# Designing a nanobody against a glycosyl transferase

The target is a bacterial glycosyl transferase family 28 C-terminal domain-containing protein.

Target sequence: MIFVTVGSQMAFDRLIDAVDQWAGETDRTGIFAQIGPSDFQPRHFEWTQELTAVEFREYMSKADVIVAHAGMGTILNAMEMGKPILVMPRRGDLRETRNNHQIATAKRFEERYCLNVAYDEKSLSTKLDELMLLKPSKRIGRQASPELLKRLVNFVDSV

Starting nanobody: QVQLQESGGGLVQPGGSLRLSCAASGFTDGFTLESWVRQAPGEGREWVSYITVGSGITYYADSVKGRFTIARDNVKNTLYLLMDSLKSDDTAVYYCARFEVGLFDDDLGPGQLVWGQGTQVTVSS

The predicted pose of the binder on its target:
Amino acid sequence: MIFVTVGSQMAFDRLIDAVDQWAGETDRTGIFAQIGPSDFQPRHFEWTQELTAVEFREYMSKADVIVAHAGMGTILNAMEMGKPILVMPRRGDLRETRNNHQIATAKRFEERYCLNVAYDEKSLSTKLDELMLLKPSKRIGRQASPELLKRLVNFVDSV
Amino acid sequence: QVQLQESGGGLVQPGGSLRLSCAASGFTDGFTLESWVRQAPGEGREWVSYITVGSGITYYADSVKGRFTIARDNVKNTLYLLMDSLKSDDTAVYYCARFEVGLFDDDLGPGQLVWGQGTQVTVSS
């Protein structure tokens, strides 16, 4: 199963539409999406606007791959669970968020923790194709290691 | 929202042991990292040990590795630091700290770092 999430606070239709187009072009099944407060209706997978914390953790746990916005909470929970995750950061200049906080988060995690980041829709499709070609055992995300936690603590101390 | 209270500090001889406790009030629904940080007089902070609440993954600074153990009681919502083979260099105020990030969206903030009041550990003959 592929779990797609943009959280519950804001729509992120650029990500959802990109995944929807990719699913249609590849005939991929087994996708479920949390699309946030949006009127967009994906054509190729089931979706919901909101999830409870329990439901969200259940989908995260069941997922083979997570595709998400670059929210720090989503990234950290995926890493703690050892789930492979691919993120697209929201852009403030596209009114997807108030600022470029997600871009900064994505860059830090890409550089320091080898997070898979797609900065645009074309990159998202390419990285999804690459990720789906790997054997399931090679798609396992990195669980939060002592080295990862040390770097995270340094980040927290700097804020 | 969350409040942290340390206890268990005191005076101990070199080679002795202490157990620090940090009781937390309140709950979070996201990622949580709990840690022990110490500060000796005239020195900067040292992150001694930390644990992820959800998965129990631990880290220890080289200065305490093999001597200190971090543990958590999820039922009591309490973090512990078990300190063995104490040295004079371990003399410091020990703080617990909790870093929390909400489960769904961090656009409203980068996470929250909460500190306890600190407990004094003095290792002296």

All structures and gains or losses in binding are computed predictions, unconfirmed by measurement.

## CDR2 and CDR3

Round 1. What happens with T to Y at position 52 in CDR2 and G to Y at position 102 in CDR3?

Result: The variant ranks far below the starting design, which stays the reference, meaning the best design so far. Binder T52 rests against target L149, and binder G102 grazes target G73. With both tyrosines, the nanobody cannot be placed reliably. One or both rings may be too bulky.

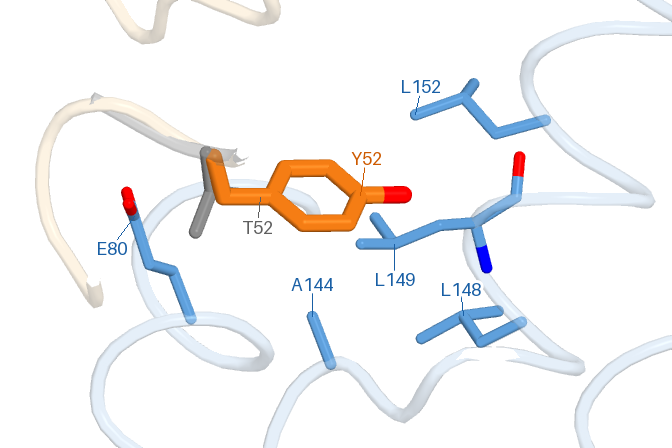
T to Y at position 52, overlaid near target E80, L149 and L152, with the old side chain gray, the new orange and target residues blue. These views use one predicted model apiece and draw its polar contacts as dashes; some don't hold up in repeat predictions, and the text doesn't count them.

Round 2. How does F to S at position 99 in CDR3 fare?

Result: It scores far below the reference and is dropped. Binder F99 lies against target V156, whereas the serine variant has no dependable pose. A small polar side chain probably covers this hydrophobic spot poorly.

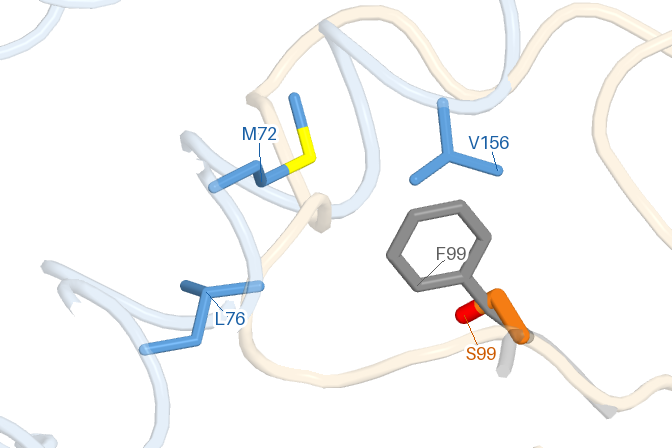
F to S at position 99, overlaid near target M72, L76 and V156.

Round 3. What does G to S at position 109 in CDR3 do?

Result: The design ranks higher and becomes the reference. Neither residue holds a steady target contact. Elsewhere, binder D105 gains backbone hydrogen bonds with target M72 and G73, and binder L103 reaches target N77, while binder V101 and F104 lose some packing. Serine is less flexible than glycine and may act by shaping the loop.

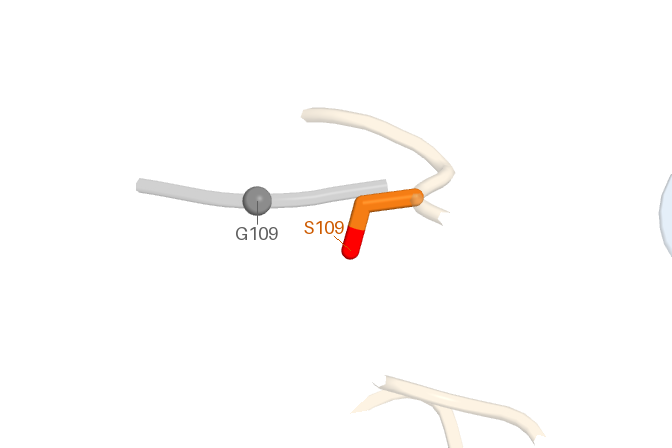
G to S at position 109, with no target residue close enough to draw.

Round 4. What follows from L to P at position 103, D to E at position 107 and L to V at position 113, all in CDR3?

Result: This is a better predicted binder, and all three carry forward. Binder L103 meets target A53, F56 and N77, whereas proline only brushes target G73 and T74. Position 107 gives up its hydrogen bond to target H101, which binder D106 takes over. Position 113 moves from target V156 to V159, and binder F99 gains target F155. The loop seems to resettle, but no single substitution can take the credit.

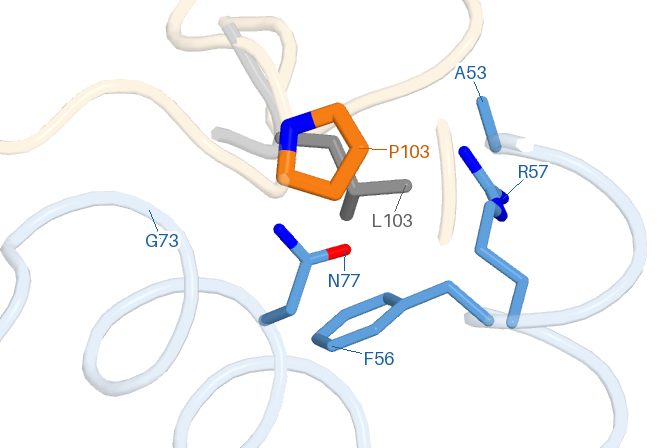
L to P at position 103, near target A53, F56, G73 and N77.

Round 5. What about P to I at position 103 with D to P at position 105, both in CDR3?

Result: The pair ranks far lower and is discarded. In the reference, binder P103 and D105 only skim the target around G71 to T74, and the variant has no trustworthy pose. Proline restricts the backbone, so moving it may distort the loop.

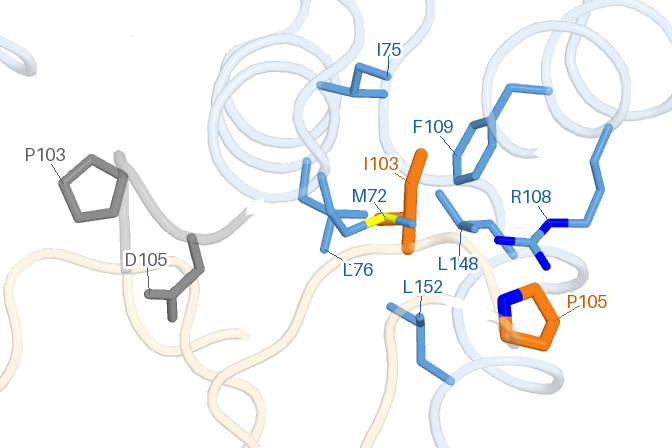
P to I at position 103 and D to P at position 105, overlaid near target M72, I75 and L76.

## CDR1 and its neighbouring loops

Round 6. Does L to I at position 33 in CDR1 matter?

Result: It scores above the reference and is kept. Leucine contacts target V153, while isoleucine contacts L152 on the same helix. Binder P103 gains a backbone hydrogen bond to target T74, and binder S55 loses one to target E80. Isoleucine's different branching may fit this hydrophobic surface better.

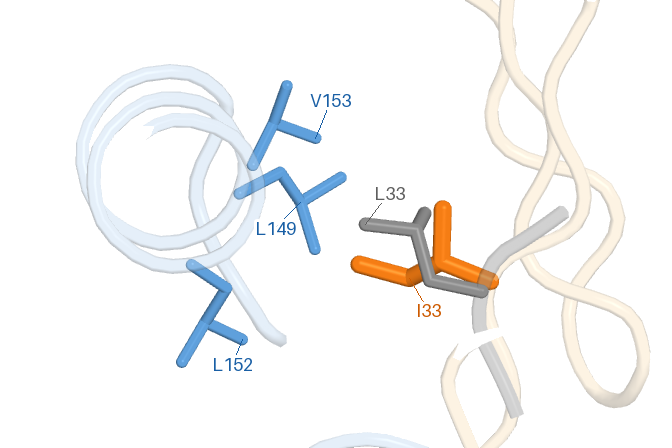
L to I at position 33, near target L149, L152 and V153.

Round 7. How do F to Y at position 31 in CDR1 and V to L at position 113 in CDR3 compare with the reference?

Result: They make a far poorer predicted binder, and neither is kept. Binder Y31 retains the contacts with target L76, E80 and L152, adds G73 and N77, and hydrogen bonds to E80. Position 113 keeps target V159 but loses V156. The pose shifts, and binder R45 loses its salt bridge to target D157. Local gains may thus come at a cost elsewhere.

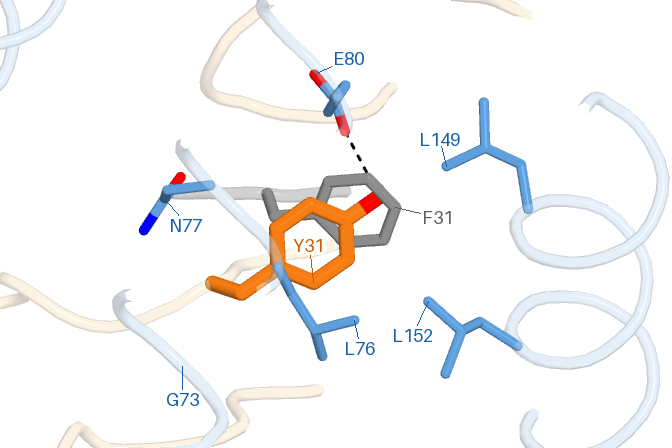
F to Y at position 31, near target L76, N77, E80 and L152.

Round 8. What comes of G to Q at position 30 in CDR1 and S to Y at position 109 in CDR3?

Result: The variant scores far below the reference, which stands. Binder G30 lightly touches target R57 and N77, and binder S109 grazes target F155. No reliable pose emerges for the larger replacements, so crowding is only a possible explanation.

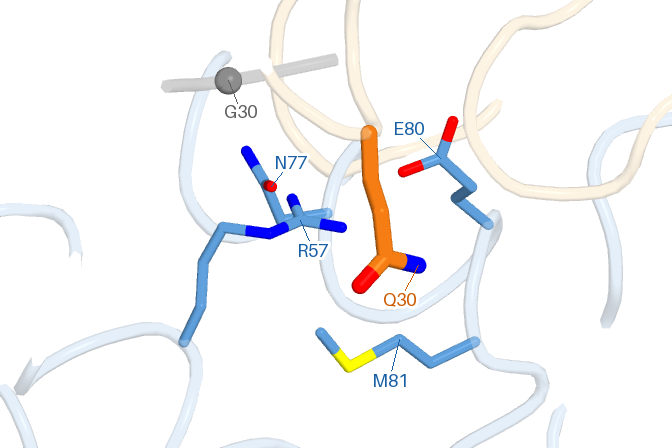
G to Q at position 30, overlaid near target R57, N77 and E80.

Round 9. What is the effect of F to S at position 31 in CDR1 and L to G at position 108 in CDR3?

Result: Together they rank far lower and are set aside. Binder F31 covers target L76, E80 and L152, and binder L108 covers target M72, L152 and F155. The variant cannot be positioned with confidence, plausibly because it removes so much hydrophobic packing.

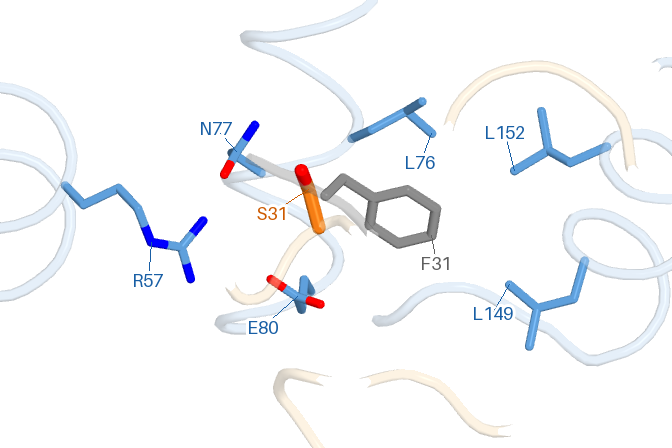
F to S at position 31, overlaid near target L76, E80 and L152.

## CDR3 and CDR2 along the target's helices

Round 10. What happens with T to D at position 52 in CDR2, plus E to I at position 107 and L to W at position 108 in CDR3?

Result: The design scores far below the reference and is dropped. Binder T52 sits against target L149, binder E107 forms a salt bridge with target R98, and binder L108 nestles against target M72, L152 and F155. The new pose is uncertain. A charge beside leucine, a lost ion pair or an oversized ring could each contribute.

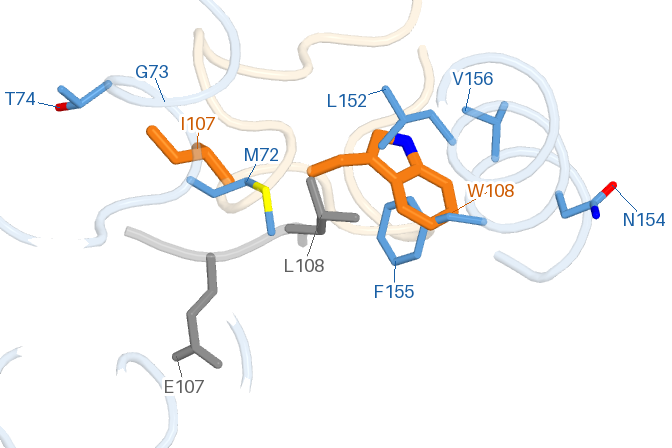
L to W at position 108 and E to I at position 107, overlaid near target M72, L152 and F155.

Round 11. How does F to L at position 99 in CDR3 fare?

Result: It ranks lower, leaving the reference unchanged. Leucine touches the same target residues as phenylalanine: L152, F155 and V156. Binder V113 and W115 gain packing nearby, but binder D106 loses its hydrogen bond to target H101, which may explain the setback. The drop is milder than with serine, consistent with a need for a hydrophobic side chain.

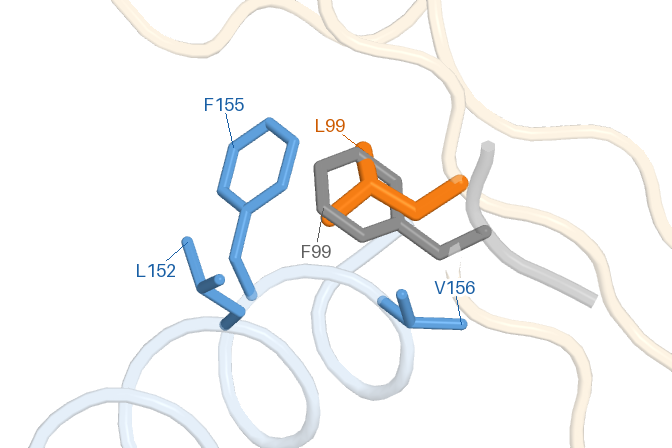
F to L at position 99, near target L152, F155 and V156.

Round 12. What about P to V at position 103 with E to R at position 107, both in CDR3?

Result: This is a far poorer predicted binder and is not kept. By now binder P103 lies against target A53 and F56, with a backbone hydrogen bond to T74, while binder E107 pairs with target R98. The variant has no dependable placement. Arginine may repel R98, and valine may loosen the loop.

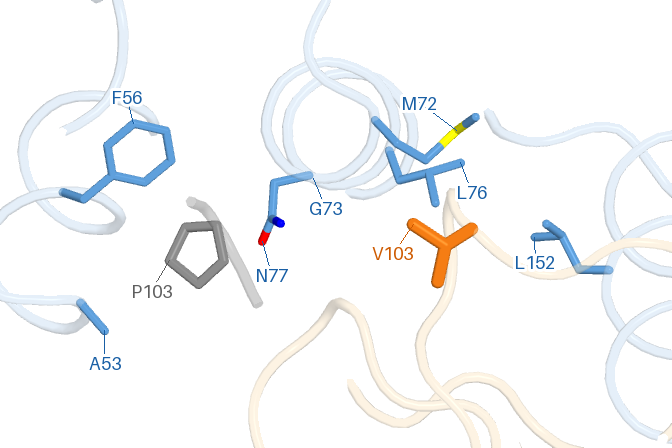
P to V at position 103, overlaid near target A53, F56 and G73.

Round 13. What does F to L at position 99 do alongside Q to N at position 112, also in CDR3?

Result: The pair ranks higher and becomes the reference. Binder L99 keeps target L152 and V156 but loses F155. Binder Q112 grazes that same F155, whereas asparagine has no lasting contact. Binder V101 gains a backbone hydrogen bond to target N77, and binder V113 and W115 again gain packing. Since L99 alone ranks lower, N112 makes the difference in this background, perhaps through loop shape.

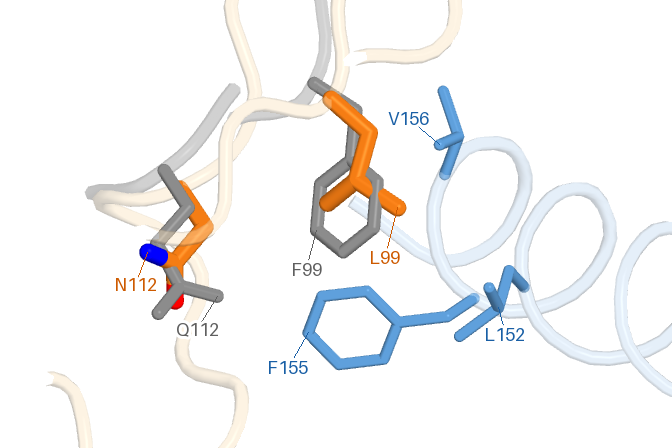
F to L at position 99 and Q to N at position 112, with target L152, F155 and V156.

Round 14. What follows from D to T at position 106 in CDR3?

Result: The variant scores below the reference, so aspartate stays. Binder D106 hydrogen bonds to target H101, Q102 and the backbone of M72. Threonine merely rests against H101 and Q102, making backbone hydrogen bonds to target T105 and R108 instead. Binder F31 and V101 also lose their bonds to target N77. The carboxylate seems better suited to anchoring the loop at this polar site.

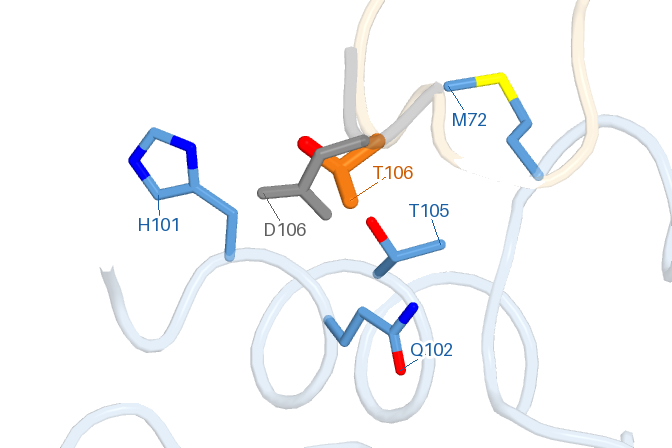
D to T at position 106, overlaid near target M72, H101, Q102 and T105.

Round 15. What is the effect of Y to K at position 50 in CDR2?

Result: It ranks far lower and is discarded. Binder Y50 spans target L149 and V153. Lysine keeps V153 and forms a salt bridge with target D157, but the pose shifts and binder R45 loses its own bridge and hydrogen bond to D157. The new charge appears to displace an existing partner while sacrificing aromatic packing.

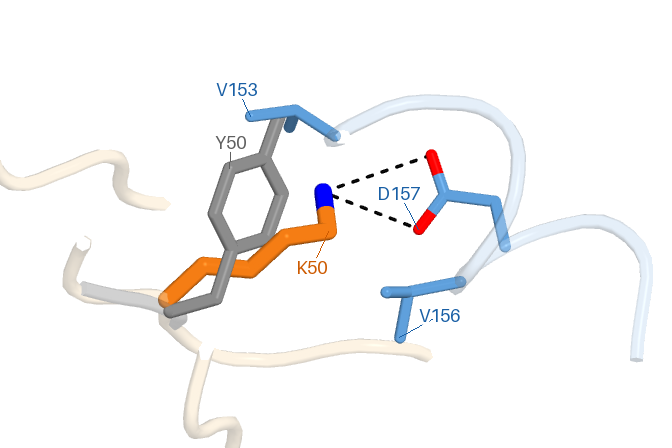
Y to K at position 50, overlaid near target V153, V156 and D157.

## The whole interface

The best design comes from round 13 and ranks far higher than the start, with a confidently predicted interface. Its new residues are I33, L99, P103, E107, S109, N112 and V113.

Final nanobody: QVQLQESGGGLVQPGGSLRLSCAASGFTDGFTIESWVRQAPGEGREWVSYITVGSGITYYADSVKGRFTIARDNVKNTLYLLMDSLKSDDTAVYYCARLEVGPFDDELSPGNVVWGQGTQVTVSS

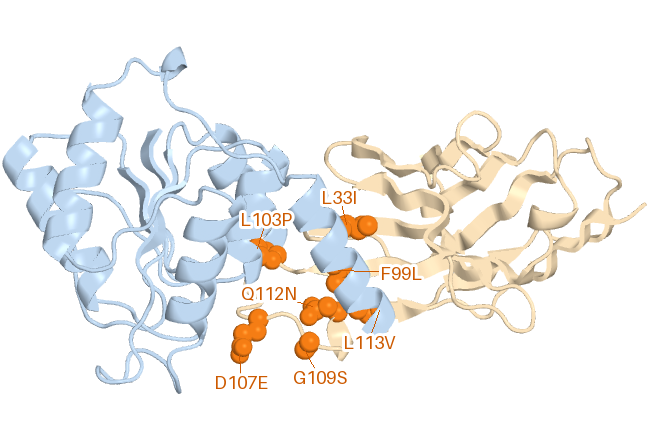
The final complex, with the target pale blue, the binder pale orange and side chains that differ from the start as orange spheres.

The predictions favor hydrophobic cover for the target from L149 to V159 and at M72 and L76. Binder F31, W47 and Y50 supply aromatic rings, while I33, V101, L108 and V113 supply aliphatic side chains. Position 99 suits phenylalanine, or leucine when accompanied by N112. Binder P103 and F104 cover a further patch around target F56.

The favored polar anchors are binder R45, a positive charge facing target D157, and binder D106, a carboxylate facing target H101 and Q102. CDR3 also makes backbone hydrogen bonds to target M72, G73, T74 and N77, which binder S109 and N112 may support indirectly.

The predictions argue against serine at binder position 99, threonine at 106 and a competing positive charge at 50. With less certainty, because the substitutions come in groups, they also disfavor bulky residues at 30, 52, 102 and 109, stripping down F31 and L108, replacing P103, and removing the negative charge at 107.